# Minibinder mutations against a carrot reverse transcriptase zinc-binding domain protein

The target is a reverse transcriptase zinc-binding domain-containing protein from Daucus carota subsp. sativus.

Target sequence: MLQSCPISTNDAVLWNGDALVNRTTILYALRQVSPTVPWCRFLWHRFHIPSCSFISWLACRNRLLTKDRMEYIEMTVPDPTCLLCQNYNETVQHLFSQCPYTSLMLRACPYPLTINWQNWMQGSFFAGNLPRFEQNIAYLFTSVVIYLTWKERNSRIHGGQAIPASQLLTSVKRMVREKLYTCASFKRRLQNDPTLSHILY

Starting binder, 80 residues: MSSDSFPKEEIIEEMRPAKKMFAEVLKHEGSNSPARLAKLEEIFAKAKDKIRQAEDSDGEKELDRFILILVVLLLSDDDD

Structure prediction before any mutation:
Amino acid sequence: MLQSCPISTNDAVLWNGDALVNRTTILYALRQVSPTVPWCRFLWHRFHIPSCSFISWLACRNRLLTKDRMEYIEMTVPDPTCLLCQNYNETVQHLFSQCPYTSLMLRACPYPLTINWQNWMQGSFFAGNLPRFEQNIAYLFTSVVIYLTWKERNSRIHGGQAIPASQLLTSVKRMVREKLYTCASFKRRLQNDPTLSHILY
Amino acid sequence: MSSDSFPKEEIIEEMRPAKKMFAEVLKHEGSNSPARLAKLEEIFAKAKDKIRQAEDSDGEKELDRFILILVVLLLSDDDD
């Protein structure tokens, strides 16, 4: 009795012959990351990079240990100042939207992104009506900035060489391009609109 | 100081999606060896035990420690 590639609507779901967890466990897991929060589309769109979405999710949940949170849980924080700009105390709101280092990179987004953490937590990333395809590229871009900014911040805490924002932005653009060129829907759109090839260079 | 649980079960319920999302990250990045998945399960089990033994506010500290461990694991292996 071999299960050779059956698809069940109500029982175990098989993907390329691999068994997934049962239907109830899948639905429960989806509820934990489902659209009960205003910012879920920012994280779970068709172009997401799982590691970037994971870090961004922790940021949205206020579970990253920024220096203000380290003080709250009584961890030793010798200097509360943001290592990227050295002008303000580190909070999630500062690090990912207000910081001059981070906002310089966010302003390079190819679509009109409103750079405001409080608005993002309310699901408001754009001032006007941006089509979903372009929104998803801007979401990807934003999550890659968050991910690489957090990685750079941690590198500096551990004595790593500081990377200027313009150089980190080059890595942001490369990471976004590499992801998009693996996505069939992006490649189809590119064939119909060749100017799309310029948005990340 | 009430011995009434300030929702240890809710803290454990917040850990569960974080563990599942991290395991999905490992899968998508090809870093989901049986040893790494077993380490993740061990980290999760230890964190649950510490939360269940914790006094009121100490459960939140164990959640933050669990999250920190996951972030450290993610960032140390990103460039593989």

Binder helices 1 and 3 lie against a largely helical site. Target P50, F54, I55, W57 and L58 offer a nonpolar surface, accompanied by charged R61, R63, R69, E74 and K151. All structures and binding effects here come from computer prediction, not from experiments. Each variant is compared with the parent, the best design so far.

## 1. E60W, V71L, L74F

In binder helix 3, E60 forms a salt bridge with target R63, V71 packs against target I55, and L74 against target F54 and I55. The variant is predicted to bind far more weakly. It has no reliable placement on the target. Crowding and the removed charge are plausible causes, but the three mutations cannot be separated here.

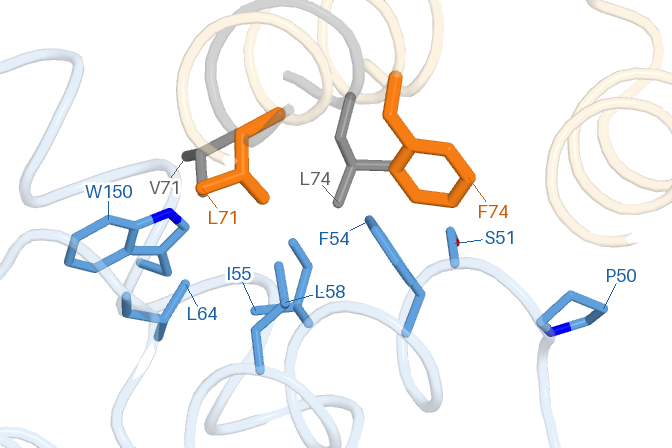
V71L and L74F near target F54 and I55, with old side chains gray, new ones orange and target residues blue. Throughout, dashed lines are the polar contacts of just the one model drawn; a bond that most other predictions lack is treated as absent in the text.

## 2. P17R

Binder P17, in helix 1, rests on target W57. The predicted effect is positive, and this variant becomes the parent. R17 still contacts W57, though it sits near the like charge of target R61. The binder shifts, and its E14 and I67 lose their contacts with target R63. Proline lacks the backbone NH that a helix needs for hydrogen bonding, so its removal may be what helps.

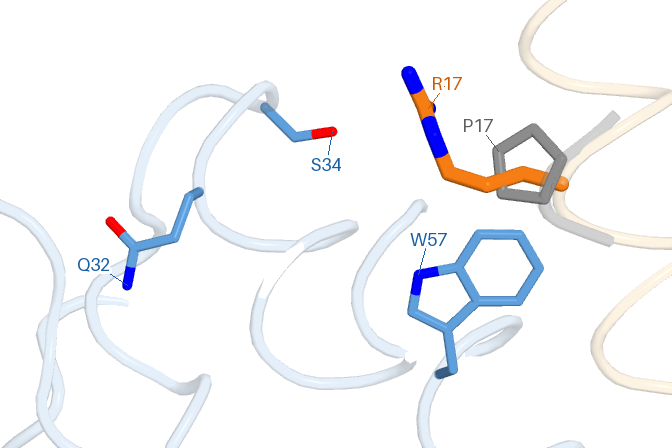
P17R with target Q32, S34 and W57.

## 3. E14Y

Binder E14, in helix 1, pairs with target R61. Tyrosine here brings a predicted loss. The ring packs against R61, but the binder moves and its R17 leaves target W57. Neutral packing seems a poor substitute for the salt bridge.

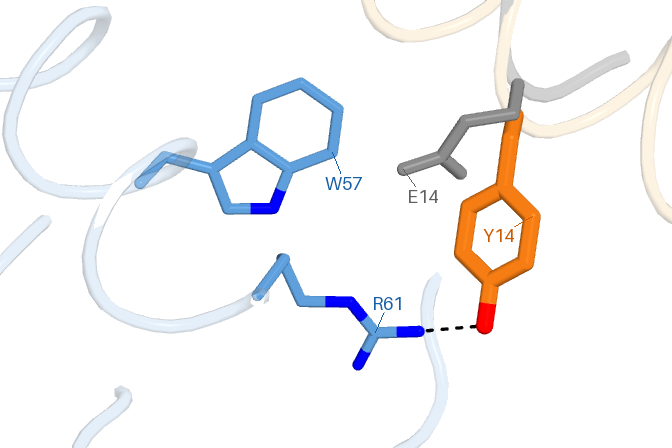
E14Y with target W57 and R61.

## 4. E29Q

Binder E29, in helix 1, only grazes target S51. Predicted binding is essentially unchanged, so the parent stays. Q29 is just as loosely engaged, while binder I67 regains contact with target R63. The negative charge at 29 appears dispensable.

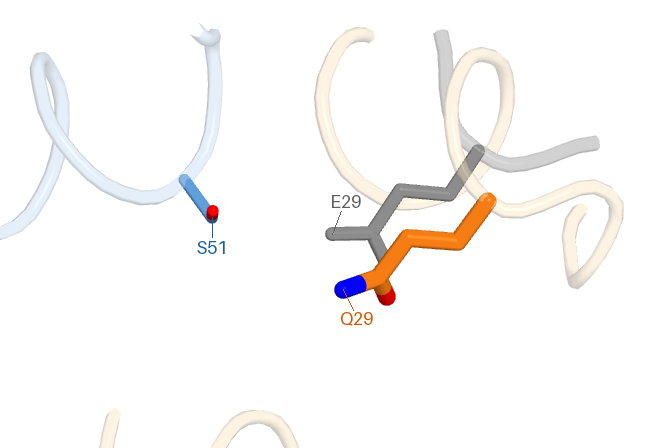
E29Q beside target S51.

## 5. R17E

Binder R17 lies on target W57, close to positive target R61. The predicted effect of reversing its charge is neutral, and R17 is retained. E17 also packs on W57, and in a shifted pose binder E14 recovers its salt bridge with target R63. Charge at 17 seems to matter little.

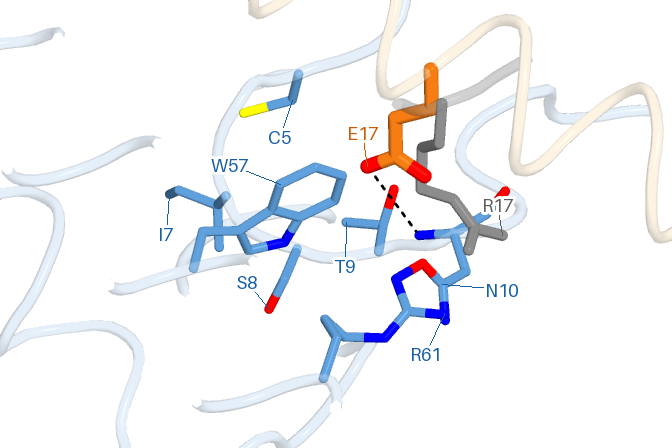
R17E with target W57, R61 and nearby N-terminal residues.

## 6. E13D, H28D, S33V

Binder H28 in helix 1 contacts target P50, whereas binder E13 in the same helix and S33 in a loop have no lasting partners. The result is a large predicted loss. No dependable binding arrangement emerges. Aspartate favors helices less than glutamate does, which could matter at 13, but no single mutation can be blamed.

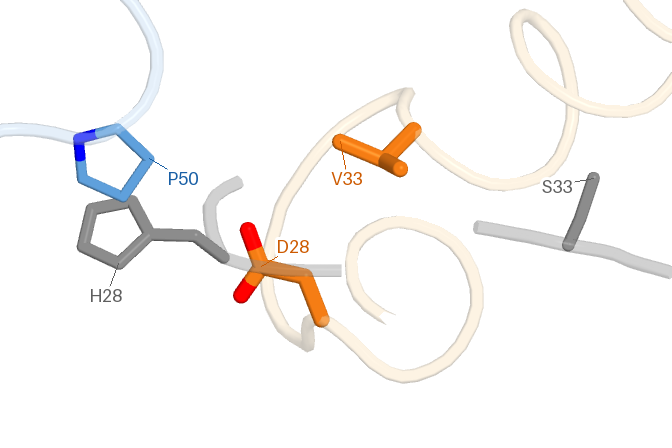
H28D and S33V overlaid on the parent's pose, with target P50.

## 7. M21E

Binder M21, in helix 1, sits among target W44, F54 and W57. With glutamate, the binder is predicted to bind much more weakly. Its position becomes uncertain. Flexible, nonpolar methionine suits an aromatic cluster, whereas a carboxylate would probably shed water there without finding a compensating charge.

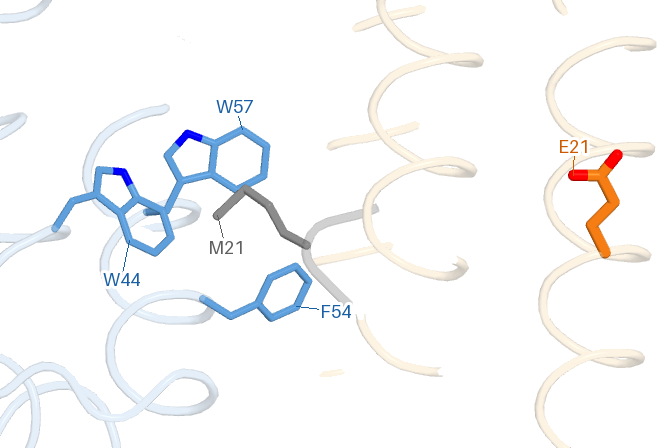
M21E overlaid on the parent's pose, with target W44, F54 and W57.

## 8. R17A

Binder R17 lays its long side chain against target W57. Trimming it leaves predicted binding about level, and the parent is kept. A17 just brushes target A29 and W57, the pose shifts, and binder E14 again pairs with target R63. Since arginine, glutamate and alanine fare alike, the earlier gain most likely reflects the removal of proline.

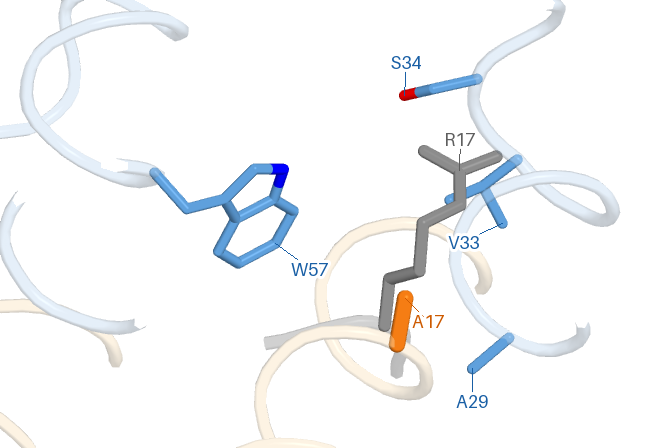
R17A with target A29, V33, S34 and W57.

## 9. E14M, A18T

In binder helix 1, E14 bridges to target R61 and A18 touches target W57. The predicted effect is negative. M14 finds no steady partner, and T18 meets target F54 instead. As the binder shifts, its R65 and I67 pick up target I73 and R63 respectively, but its R17 leaves W57 and its L70 leaves F54. Losing the salt bridge is a likely cause, as with E14Y, though T18 may contribute.

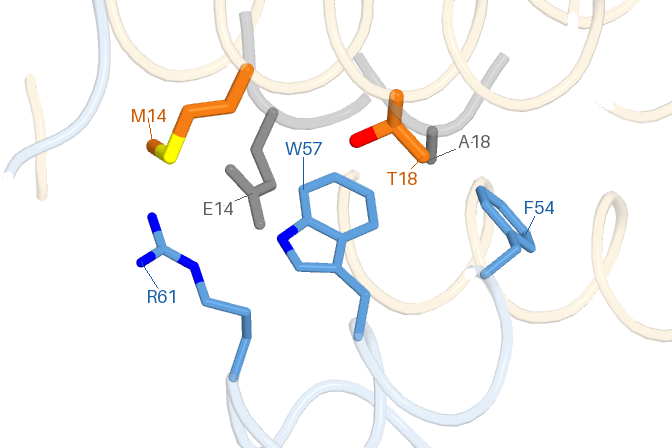
E14M and A18T with target F54, W57 and R61.

## 10. L74F

Binder L74, in helix 3, fits against target S51, F54 and I55. Phenylalanine alone produces a large predicted loss. The binder no longer has a trustworthy pose, suggesting that the rigid ring is too bulky for this space. This mutation could by itself account for variant 1.

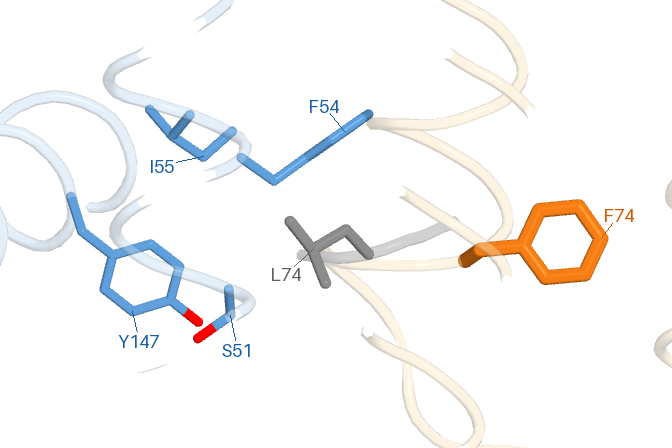
L74F overlaid on the parent's pose, with target S51, F54, I55 and Y147.

## 11. K61Y

Binder K61, in helix 3, packs along target I73 and forms a salt bridge with target E74. This variant is predicted to bind far more weakly. Y61 hardly reaches I73, and the bridge is gone. The shifted binder gains a hydrogen bond from its E29 to target S51 and packing between its I67 and target R63, which apparently cannot replace the lysine's contacts.

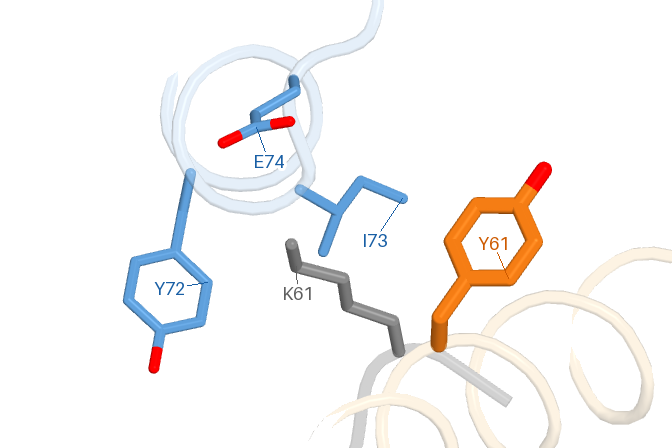
K61Y with target Y72, I73 and E74.

## 12. E24D, E29R

In binder helix 1, E24 has no steady contact and E29 skims target S51. The pair is predicted to bind more tightly and becomes the new parent. D24 lightly touches target P50, while R29 hydrogen bonds to target Y147. The pose shifts, parting binder L74 from S51 and binder L75 from Y147. Arginine's reach and ability to donate hydrogen bonds may explain a gain that E29Q did not give, although D24 could share the credit.

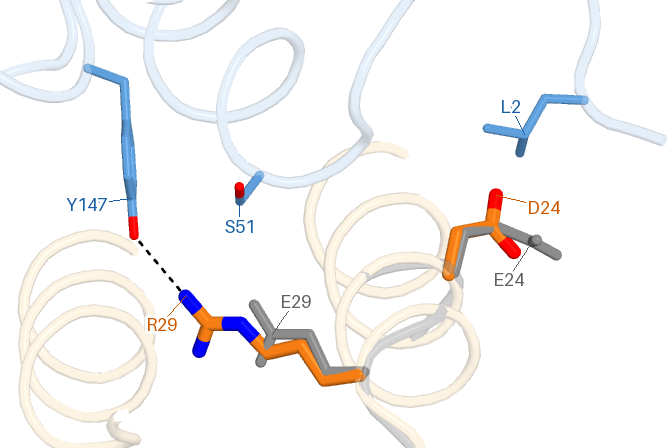
E24D and E29R with target L2, S51 and Y147, the earlier binder overlaid on the new pose.

## 13. F6E, E10A

Neither binder F6, in a loop, nor E10, in helix 1, has a persistent target contact. There is no appreciable predicted change, and neither mutation is kept. Both new residues also remain unengaged, which probably explains the tolerance, though binder D80 now touches target Y147.

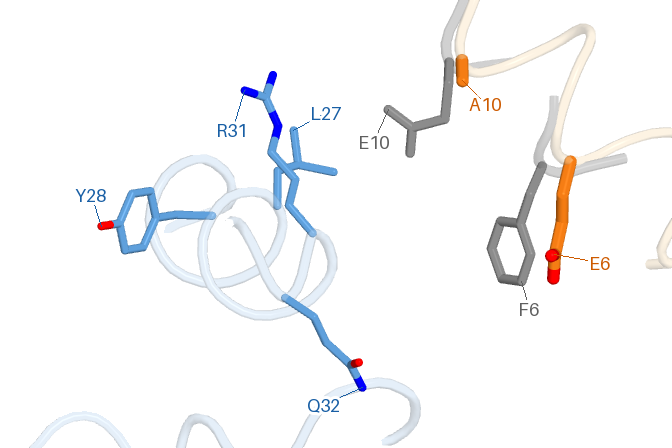
F6E and E10A with target L27, Y28, R31 and Q32.

## 14. E10M, H28M

In binder helix 1, E10 has no regular partner and H28 rests against target P50. The predicted effect is strongly negative. M10 stays unengaged and M28 keeps the P50 contact, but the binder moves. Its L74 and L75 regain target S51 and Y147, while its E14 loses target W57, its V25 loses S51, and its R29 loses the hydrogen bond to Y147. The rearrangement may be costly, but the contacts do not show which methionine drives it.

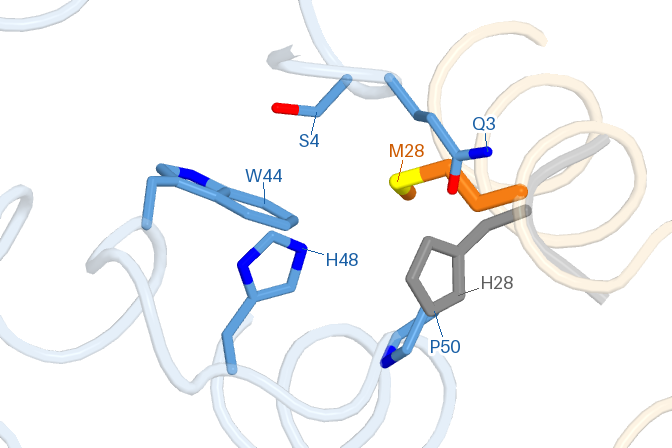
H28M with target W44, H48 and P50, the earlier binder overlaid on the new pose.

## 15. V25A, H28D, D64L

In binder helix 1, V25 contacts target P50, S51 and F54, and H28 contacts P50. In helix 3, D64 forms salt bridges with target R63 and R69. Together the mutations give a predicted gain, and all three are carried forward.

A25 retains P50 and S51, and D28 retains P50. L64 nestles among target R63, L65, Y72 and I73. In the shifted pose, binder E60 bridges to R69 and hydrogen bonds to Y72, while binder E14 bridges to R63. Leucine plausibly fills a nonpolar patch while the glutamates satisfy the arginines, but its effect is not isolated. H28D, also present in variant 6, is evidently tolerated in this setting.

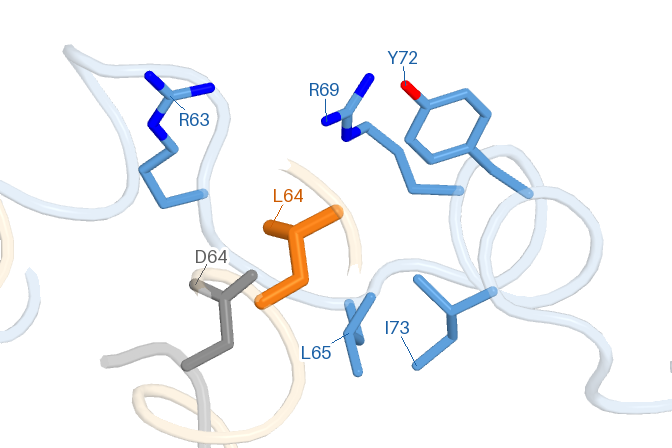
D64L with target R63, L65, R69, Y72 and I73.

## 16. F22A, I67L

Binder F22 in helix 1 packs against target F54, and I67 in helix 3 against target L58 and R63. The variant is predicted to bind more weakly. Both replacements keep those partners, and binder R65 and L68 gain target I73 and M75. However, binder R17, L63 and L74 lose target W57, R63 and I55 respectively. Alanine covers much less of F54 than a ring can, which may loosen the interface.

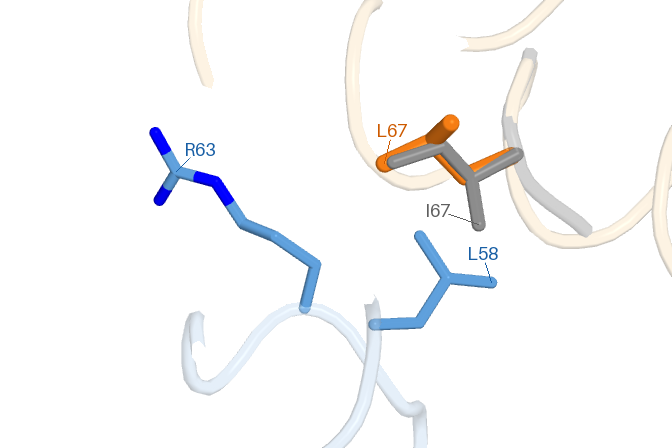
I67L with target L58 and R63.

## 17. S31V, L74V, D78H

Binder S31 is a loop residue without a stable contact. In helix 3, L74 touches target S51, F54 and I55, while D78 packs against and hydrogen bonds to target Y147 and pairs with target K151. A large predicted loss follows. The binder cannot be placed with any certainty. Valine may underfill the leucine's space and histidine removes the negative charge facing K151, but their shares are unknown.

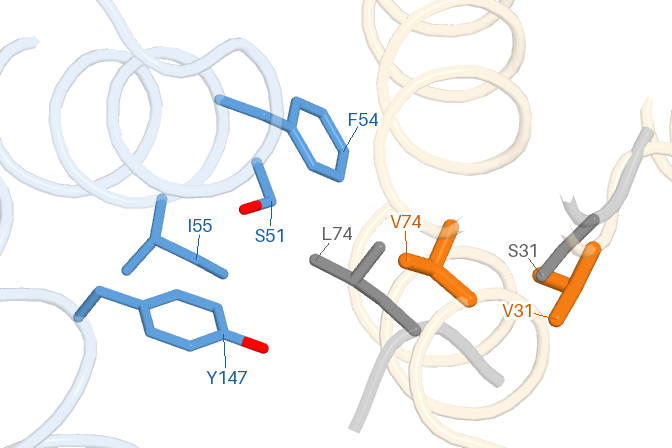
S31V and L74V overlaid on the parent's pose, with target S51, F54, I55 and Y147.

## 18. I67L, L68A

In binder helix 3, I67 meets target L58 and R63, and L68 meets target L65. Predicted binding holds about steady, so the parent stands. Both new side chains keep their partners, although binder L63 loses target R63. The tolerance of I67L here points to F22A as the likelier cause of the loss in variant 16.

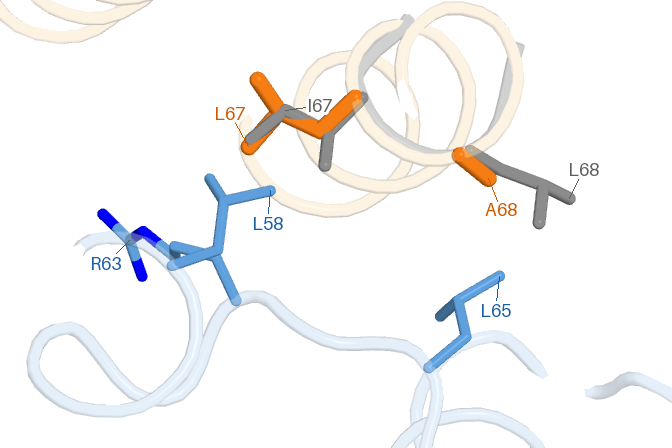
I67L and L68A with target L58, R63 and L65.

## What the target wants

The best design is variant 15, which carries P17R, E24D, V25A, H28D, E29R and D64L and is predicted to bind far more tightly than the start.

Final sequence: MSSDSFPKEEIIEEMRRAKKMFADALKDRGSNSPARLAKLEEIFAKAKDKIRQAEDSDGEKELLRFILILVVLLLSDDDD

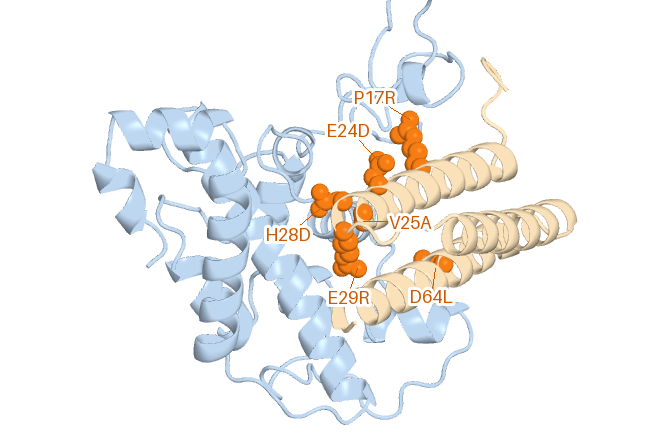
The final complex, with the target pale blue, the binder pale orange and side chains that differ from the start as orange spheres.

The predictions favor a closely fitted nonpolar center: binder M21 among target W44, F54 and W57, binder L74 against target S51, F54 and I55, and probably an aromatic ring at binder 22. Leucine at binder 64 and arginine at 29, which reaches target Y147, both belong to favorable combinations.

Around that center, they favor acidic binder residues facing the target's positive charges: E14 toward R61 and R63, E60 toward R63 and R69, and D78 toward K151, with the clearest evidence for E14. Lysine is preferred to tyrosine at binder 61, although in the final pose it packs against target Y72 and I73 without the E74 salt bridge.

Binder position 17 accepts varied side chains, and 6, 67 and 68 appear tolerant. The predictions argue against proline at 17, a negative charge at 21, phenylalanine at 74, and tyrosine at 14 or 61.